Side chains at the interface of a minibinder and a TonB domain protein

The target is a TonB C-terminal domain-containing protein from Flavobacteriaceae: MNKIILLYFMLLTTIAFAQDIEEINSELPRTEENVDIPFAVVENPPIYEGCQELNGNIAKKNCFSKLIAKHVSKKFNINISDSLGLPSGRIKINTMFKVNKKGEIADVRARAPHPKLEEEAIRVIQLIPKMYAPAMHRGRPVATNYSFPIVFNVVGTMTPTDTIANKKPIIKKEK

The starting design is a 65-residue minibinder: MEDILLKDLSEEEVEKIKNEVFEDEELKEYFDDLYDLYYDAGESIISLIDQVFAMKNGGPVVYLN

Here is the predicted structure of the unmutated complex.
């Protein structure tokens, strides 16, 4: 058998395998260009204004989450819950939003026991200012998604003694 | 490989994946809490799973009172 023919056949087999691999890759969405990456796993998180001088991505992620919590705690009007006929007890609002490739808040969603709570959560999250920088992944700006619950208690009819001047902090584990 | 979108999975497939991935009942509850949000947002099953694991490691909870 001619050695040249055998080499040619082996080269054709190798090309076919490489071609199959590339076709599979080209048919799949590229993680680097077209995928929203969860905040928890993104290579470089979005940088909330005021977090830019912190050293390292863990510190920046923690700062981001703290400033989100601070913003929501400041802006959320908990008094709307008083007029909604909610049962007493723990209320949980699940939220999600994106930080786009420009560092802007987008695609805000919420799920709550009452649509007015959903509307208020969305309103508050939409007030979050543009990030200092967007998330980066493999050297490119990427969109990220971020989710967190908002938790508060609706008090029913209570005796005043439950909450008098010596009350202790009432931070309970989330159910 | 890009992840399978939640909209492309049946409820039975989602339940099976949830139970195969998570042993902790608290994480399964968080998965259930976020499912509709992630489904409506057009997210993948992996995006949801990654977020649920992030909550295990002290993910953000905002307490108002």
């Amino acid at each position: 058998m001619n050695k040249i023919i055998l080499l040619y056949f082996m080269l054709l087999t190798t090309i076919a395998f490489a071609q199959d691999i590339e076709e599979i890759n080209s048919e799949l969405p590229r993680t680097e260009e077209n995928v929203d990456i969860p905040f928890a796993v993104v290579e470089n998180p979005p940088i909330y204004e005021g977090c830019q001088e912190l050293n390292g991505n863990i510190a920046k992620k923690n700062c981001f989450s703290k400033l989100i919590a601070k913003h929501v705690s400041k802006k959320f009007n908990i008094n709307i819950s008083d007029s909604l006929g909610l049962p007493s007890g723990r209320i949980k609002i699940n939220t999600m939003f994106k930080v786009n490739k420009k560092g802007e808040i987008a695609d805000v969603r919420a799920r709550a026991p009452h649509p007015k709570l959903e509307e208020e959560a969305i309103r508050v999250i939409q007030l979050i200012p543009k990030m200092y920088a967007p998330a980066m992944h493999r050297g490119r700006p990427v969109a990220t998604n971020y989710s967190f619950p908002i938790v508060f208690n609706v008090v029913g009819t209570m005796t005043p003694t439950d909450t008098i001047a010596n009350k202790k902090p009432i931070i309970k584990k989330e159910k | 490989m890009e992840d399978i979108l939640l909209k492309d999975l049946s409820e039975e497939e989602v339940e099976k994946i949830k139970n195969e991935v998570f042993e902790d009942e608290e994480l399964k509850e968080y998965f259930d809490d976020l499912y509709d949000l992630y489904y409506d947002a057009g997210e993948s099953i992996i995006s949801l799973i990654d977020q649920v694991f992030a909550m295990k490691n002290g993910g953000p909870v905002v307490y108002l009172n």

The site spans the target's strands around N94, M96, R109 and N145 to N153, along with nearby helices and loops. The binder meets it with its second and third helices and its C-terminal tail. All structures and binding outcomes here are computed, and none has been tested by experiment. Each variant is built on the running best and compared with it, and swaps always refer to binder residues.

Variant 1 is M1F+Y30L+D33N. Binder D33 forms a salt bridge with target K92, while M1 and Y30 make no steady contact. Is this variant predicted to strengthen or weaken binding?

Result: Predicted to weaken it. N33 only grazes target K92 and N94, and binder D50 loses target P38. A neutral amide cannot replace the charge pair, which is a likely cost, although the other swaps may contribute.

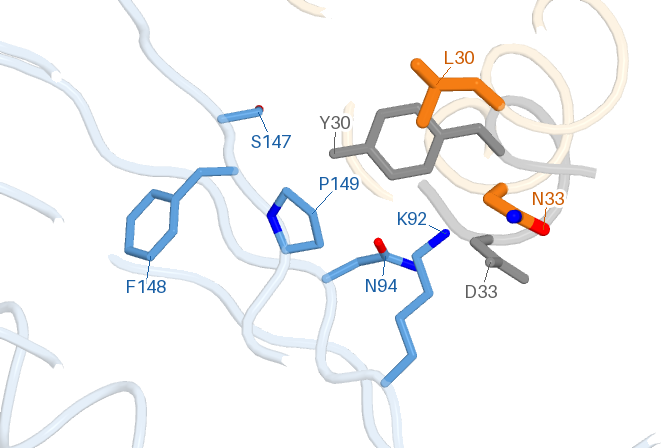
D33N and Y30L near target K92, N94 and S147, with old side chains gray, new ones orange and target residues blue. Only one of the repeated predictions is pictured each time, with dashes for its possible hydrogen bonds; only those that persist from model to model count as bonds in the text.

Variant 2 is L34A. Binder L34, in helix 2, only brushes target N94 and S147. Briefly, what does L34A do to predicted binding?

Result: It impairs it. A34 has no steady contact, the binder shifts, and packing against target P38, S65 and I78 is lost. Even a lightly touching side chain may fill space that helps seat the helix.

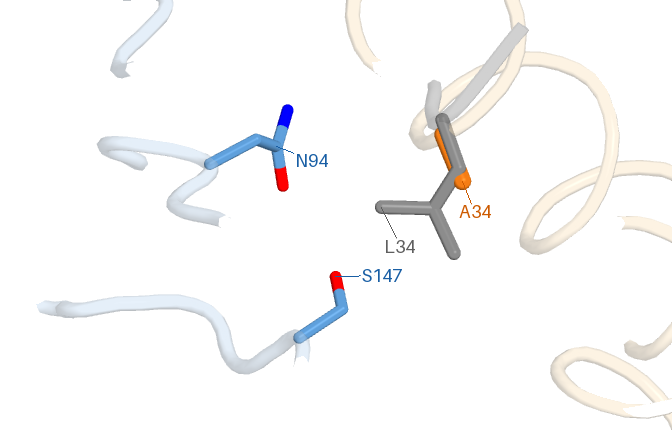
L34A beside target N94 and S147.

Variant 3 is D50L+L64M. Binder D50 rests against target P38 and V41. In the tail, L64 lies against target F76, I150 and F152 and shares backbone hydrogen bonds with V151. Does the pair compromise predicted binding?

Result: No, it roughly matches the running best and is not kept. L50 holds only target V41, while M64 keeps leucine's partners and adds S73. The binder shifts, gaining contacts near its N-terminus and losing some in the tail, so these changes may offset each other.

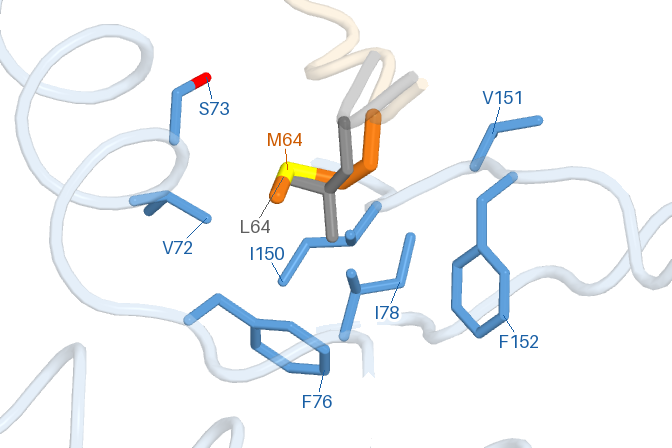
L64M among target S73, F76, I150 and F152.

Variant 4 is E29W+D33L+N65Y. Binder E29 grazes target K175, D33 pairs with K92, and N65 touches I78 and F152 and hydrogen-bonds to the N153 backbone. Should predicted binding strengthen or weaken?

Result: It weakens greatly, and the binder cannot be placed with confidence. Leucine cannot form the salt bridge with target K92, but two bulky aromatics arrive with it, so the cause remains open.

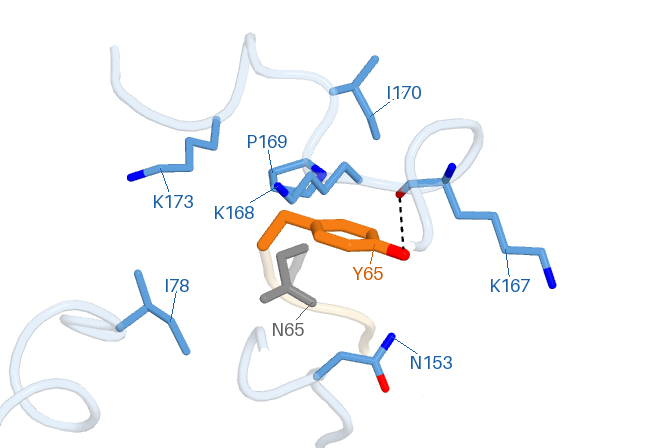
N65Y near target I78 and N153.

Variant 5 is N65Q, which lengthens the terminal amide lying against target I78 and F152. What is the predicted effect on binding?

Result: Essentially none, and the swap is left behind. Q65 merely skims target I78, the binder shifts, and L64 picks up target S73. The last residue's original contacts appear dispensable.

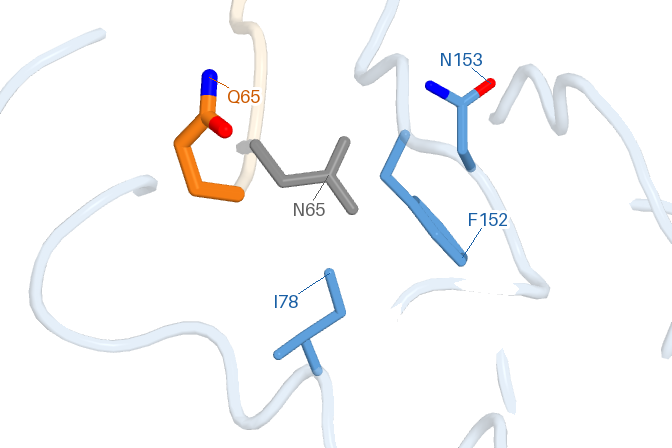
N65Q with target I78, F152 and N153.

Variant 6 is E43R+L64M. Binder E43 pairs with target K98, lies against M96 and hydrogen-bonds to N145, but also sits near the like-charged D36. L64 occupies the hydrophobic patch around target F76. Is predicted binding compromised?

Result: Yes. R43 forms a salt bridge with target D36 but gives up K98 and M96. The binder shifts and its S47 loses the hydrogen bond to target N145. M64 keeps its patch and was tolerated in variant 3, so arginine is the likelier culprit, perhaps because it brings positive charge near target K98.

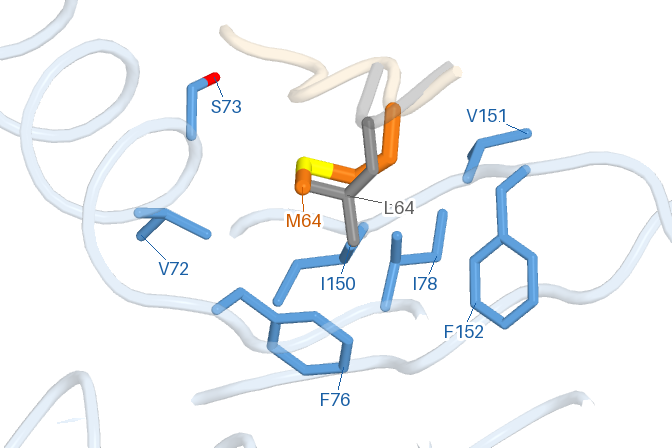
L64M with target F76, I78, I150 and F152.

Variant 7 is L34I, an isomer of the leucine that brushes target N94 and S147. Is it predicted to strengthen or weaken binding?

Result: Predicted to strengthen it, making this the running best. I34 settles against target N94, and binder A41 gains a backbone hydrogen bond to target K98. Isoleucine branches closer to the backbone, which may put its bulk where the helix meets the target's strand.

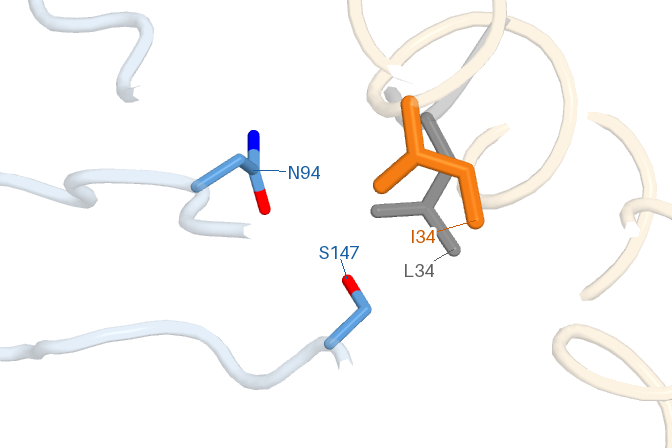
L34I next to target N94 and S147.

Variant 8 is I46V. Binder I46, in helix 3, has no steady contact with the target. How does predicted binding respond?

Result: It stays about level, so I46 remains. The binder shifts, but valine makes no steady contact either. Trimming a methyl group here seems to matter little.

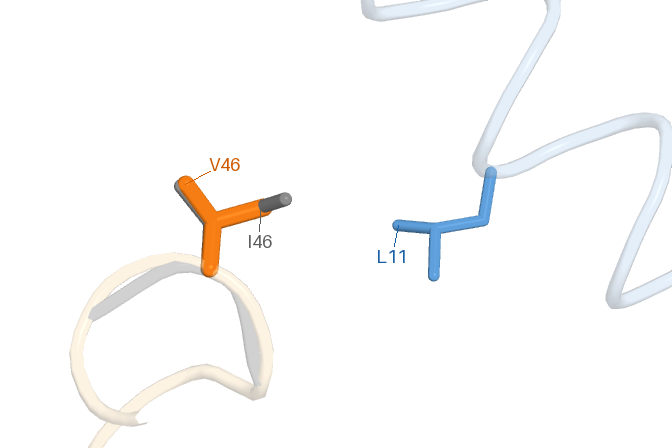
I46V with target L11, the old binder overlaid on the new pose.

Variant 9 is L27I+D50A. Binder L27 makes no steady target contact, and D50 sits against target P38 and V41. Do these swaps compromise predicted binding?

Result: No, they improve it, and both are carried forward. A50 touches target P38 alone, and binder P60 loses target F148, so added contact does not explain the gain. Alanine favors helices and avoids placing charge against a nonpolar surface. Yet leucine also removed that charge in variant 3 without a net gain, so small size or I27 may matter.

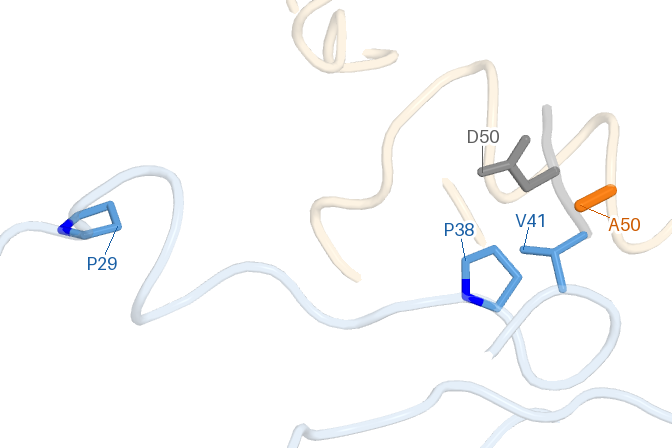
D50A facing target P29, P38 and V41.

Variant 10 is E29L+L37M. Binder E29 grazes target K173, while L37 nestles among target N94, T95, M96, R109, A110 and R111. Is binding expected to strengthen or weaken?

Result: Neither; predicted binding stays about the same, and the running best stands. L29 has no steady contact. M37 keeps leucine's partners except target A110, and binder Y38 gains a hydrogen bond to target S147. A flexible nonpolar chain of similar size apparently suits this hollow.

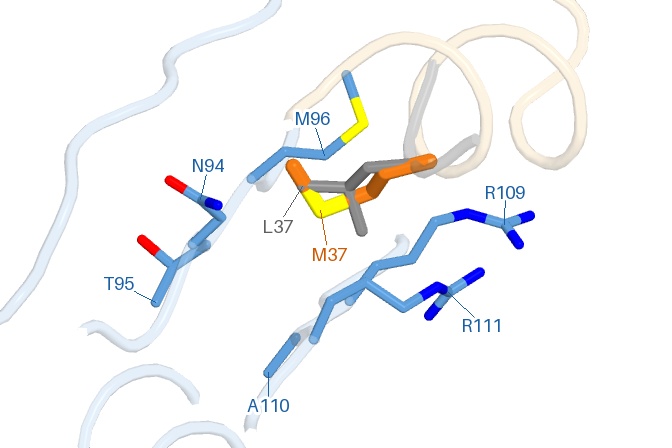
L37M among target N94, M96, R109 and R111.

Variant 11 is D33F+E43A+Y63F. Binder D33 now pairs with target K92 and K173, E43 engages M96, K98 and N145, and Y63 lies against V151. What happens to predicted binding?

Result: It is severely impaired, and no reliable binding position emerges. Removing both carboxylates rules out their salt bridges, and alanine offers little packing in return. That is a plausible cause, though no swap is isolated.

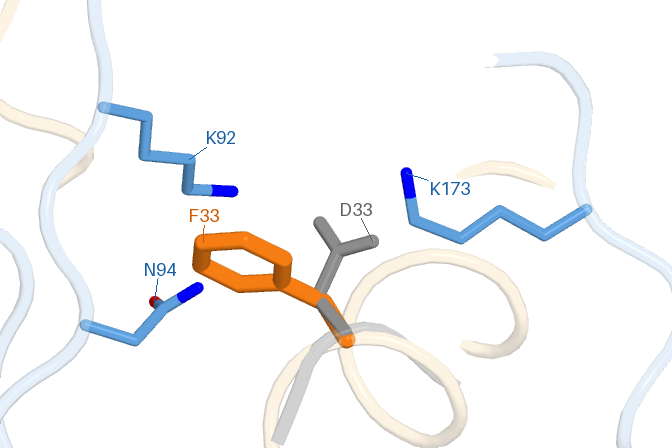
D33F near target K92, N94 and K173, overlaid on the earlier design's pose.

Variant 12 is Y38E+D40E. Binder Y38 lies against target M96 and S147. D40 forms a salt bridge with target R111 and a backbone hydrogen bond with R109. Does this pair compromise predicted binding?

Result: Yes, drastically, leaving the binder's placement uncertain. D40E preserves charge, whereas Y38E puts a carboxylate where a ring covered methionine. Losing tyrosine looks the more damaging change, but the two are only tried together.

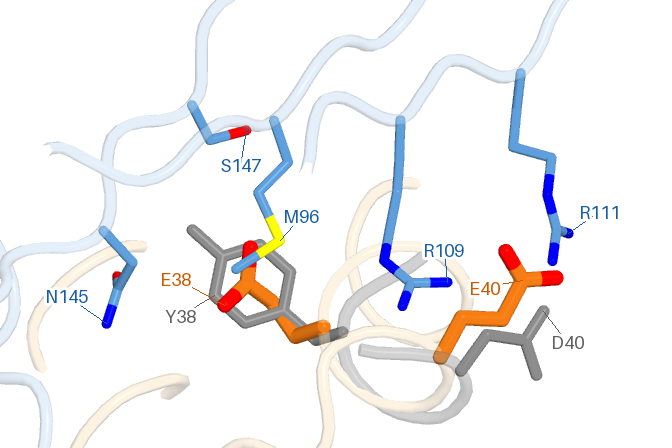
Y38E and D40E near target M96, R109, R111 and S147, overlaid on the earlier design's pose.

Variant 13 is E11Y+K18S+L37F. Binder E11 and K18, in helix 1, have no steady target contact, and L37 fills the hollow between target N94 and R111. Is stronger or weaker binding predicted?

Result: Weaker. F37 touches the same residues, but the binder shifts. Its I34 leaves target N94, D40 loses its hydrogen bond to R109, and E43 parts from K98. The rigid ring may push its neighbors out of place, though the helix 1 swaps could share the blame.

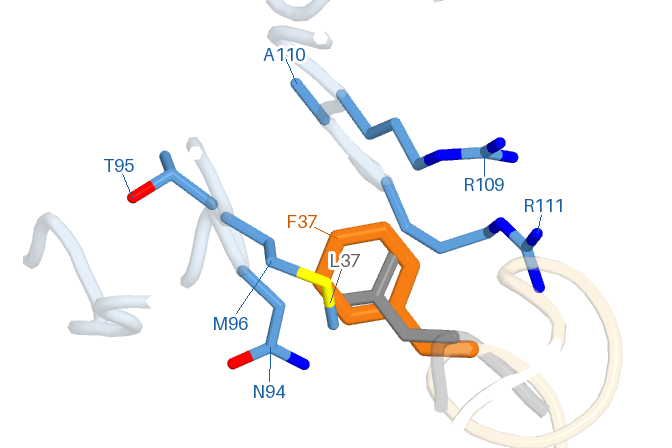
L37F with target N94, M96, R109 and R111, the old binder overlaid on the new pose.

Variant 14 is D33Y+Y63W. Binder D33 pairs with target K92 and K173, and Y63 rests on V151. Briefly, how does predicted binding fare?

Result: It is heavily impaired. Y33 leans on target K92 and N94, W63 adds R90, and the binder shifts. The extra aromatic contact apparently cannot replace the salt bridges. Every variant lacking D33 does worse, although each also carries other swaps.

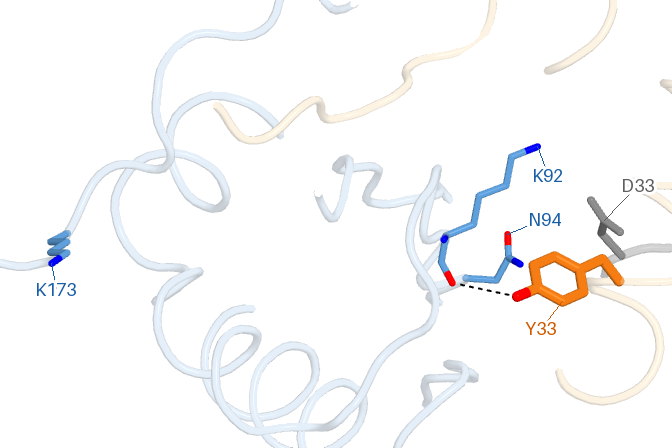
D33Y beside target K92, N94 and K173.

Variant 15 is S10T+V21L+G59H. None of these binder residues has a steady target contact, and G59 sits in the loop leading into the tail. Is predicted binding compromised?

Result: No, it improves, and all three swaps join the running best. H59 lies against target Y146 and hydrogen-bonds to the S147 backbone, while T10 and L21 make no steady contact. Histidine offers both a flat ring and polar nitrogens, making it the likeliest contributor, though it is not tried alone.

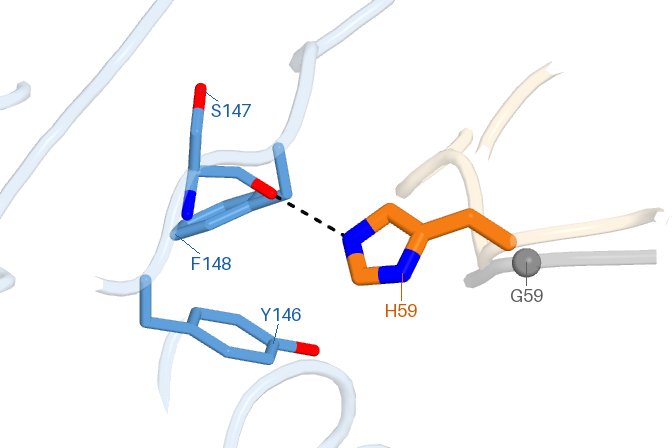
G59H alongside target Y146, S147 and F148.

Variant 16 is I4E+E43L. Binder I4 has no steady contact, while E43 engages target M96, K98 and N145 and sits near D36. Is the pair predicted to strengthen or weaken binding?

Result: Neither, and it is not adopted. E4 makes no steady contact, and L43 packs against target D36, M96 and N145. Losing the salt bridge may be balanced by relieving repulsion from D36. Leucine also keeps the M96 contact that arginine lost.

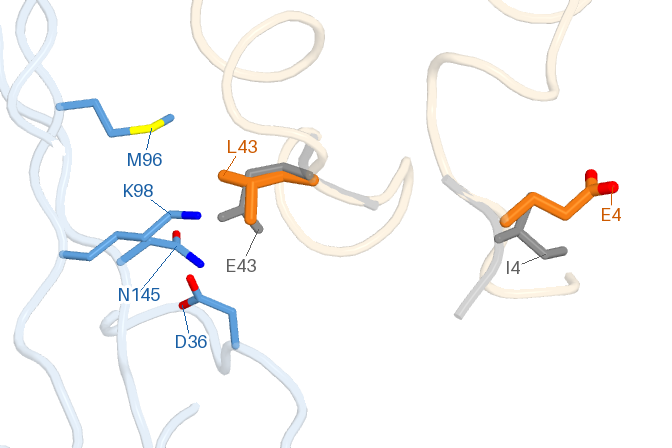
E43L and I4E, with target D36, M96, K98 and N145.

Variant 17 is P60L. Binder P60 now touches only target S65. What does the swap do to predicted binding?

Result: Very little, so proline stays. L60 reaches target S65, I68, A69, Y146 and F148, while binder V61 loses target V151. The broader packing brings no net gain, possibly because proline's rigidity helps position the tail.

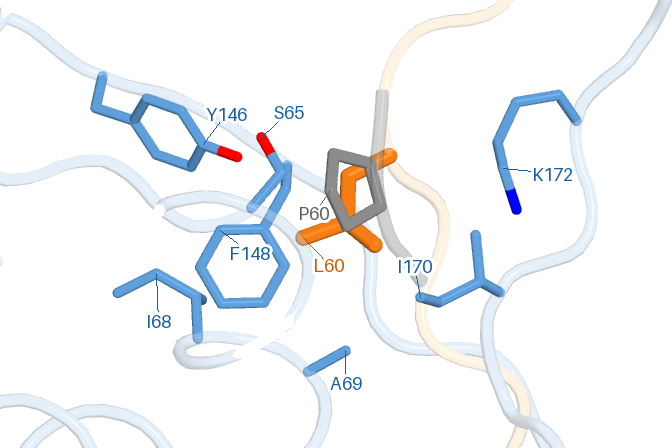
P60L among target S65, I68, A69, Y146 and F148.

Variant 18 is I34L, which restores leucine where binder I34 lies against target N94. Does it compromise predicted binding?

Result: Yes, and it is discarded. L34 also packs against target N94, so the contacts alone do not explain the difference. Together with variants 2 and 7, this suggests a preference for isoleucine's shape.

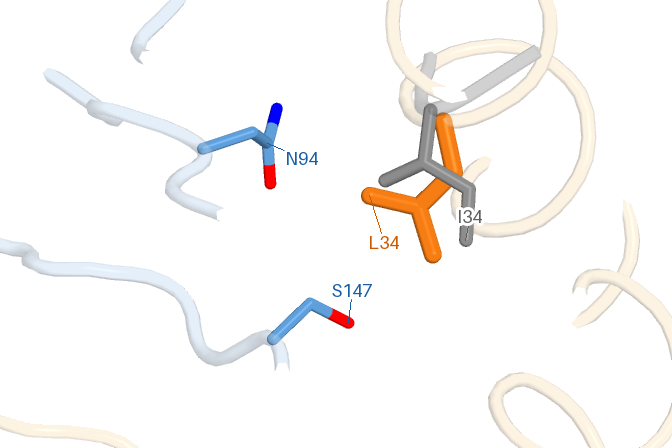
I34L with target N94 and S147.

The best design overall is variant 15, which carries S10T+V21L+L27I+L34I+D50A+G59H. Its modelled interface is confident, and it is predicted to bind far better than the start.

Its sequence is: MEDILLKDLTEEEVEKIKNELFEDEEIKEYFDDIYDLYYDAGESIISLIAQVFAMKNGHPVVYLN

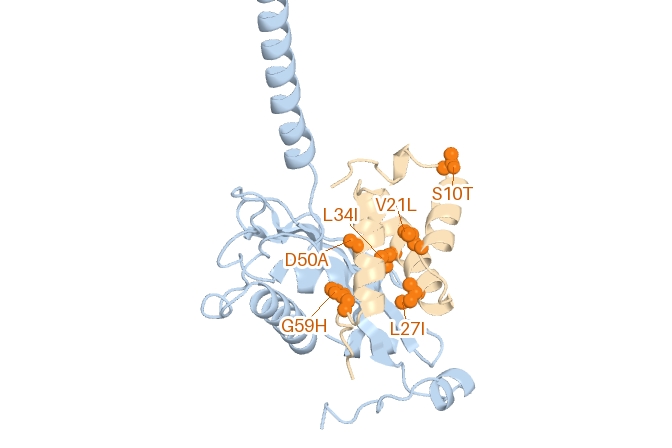
The final complex, with the target pale blue, the binder pale orange and side chains that differ from the start as orange spheres.

For this target, the predictions favor a closely fitted helix 2. Binder position 34 prefers isoleucine against target N94, the clearest preference because single swaps isolate it. Evidence from combined swaps supports an acid at 33 facing target K92, leucine or methionine at 37, and retaining tyrosine at 38 over target M96. Position 43 accepts glutamate or leucine, both of which cover M96. Alanine at 50 near target P38 and histidine at 59 beside target Y146 each arrive in an improved variant.

In the models, the tail pairs with the target's strand through backbone hydrogen bonds from binder V62 and L64, whose nonpolar side chains cover the patch around target F76, F148, I150 and F152. Methionine also appears to fit at 64, and positions 46, 60 and 65 tolerate the swaps tried. The predictions argue against alanine or leucine at 34 and, less conclusively, against removing the charge at 33, phenylalanine at 37, glutamate at 38 and arginine at 43. Throughout, they favor preserving the existing fit over simply adding bulk.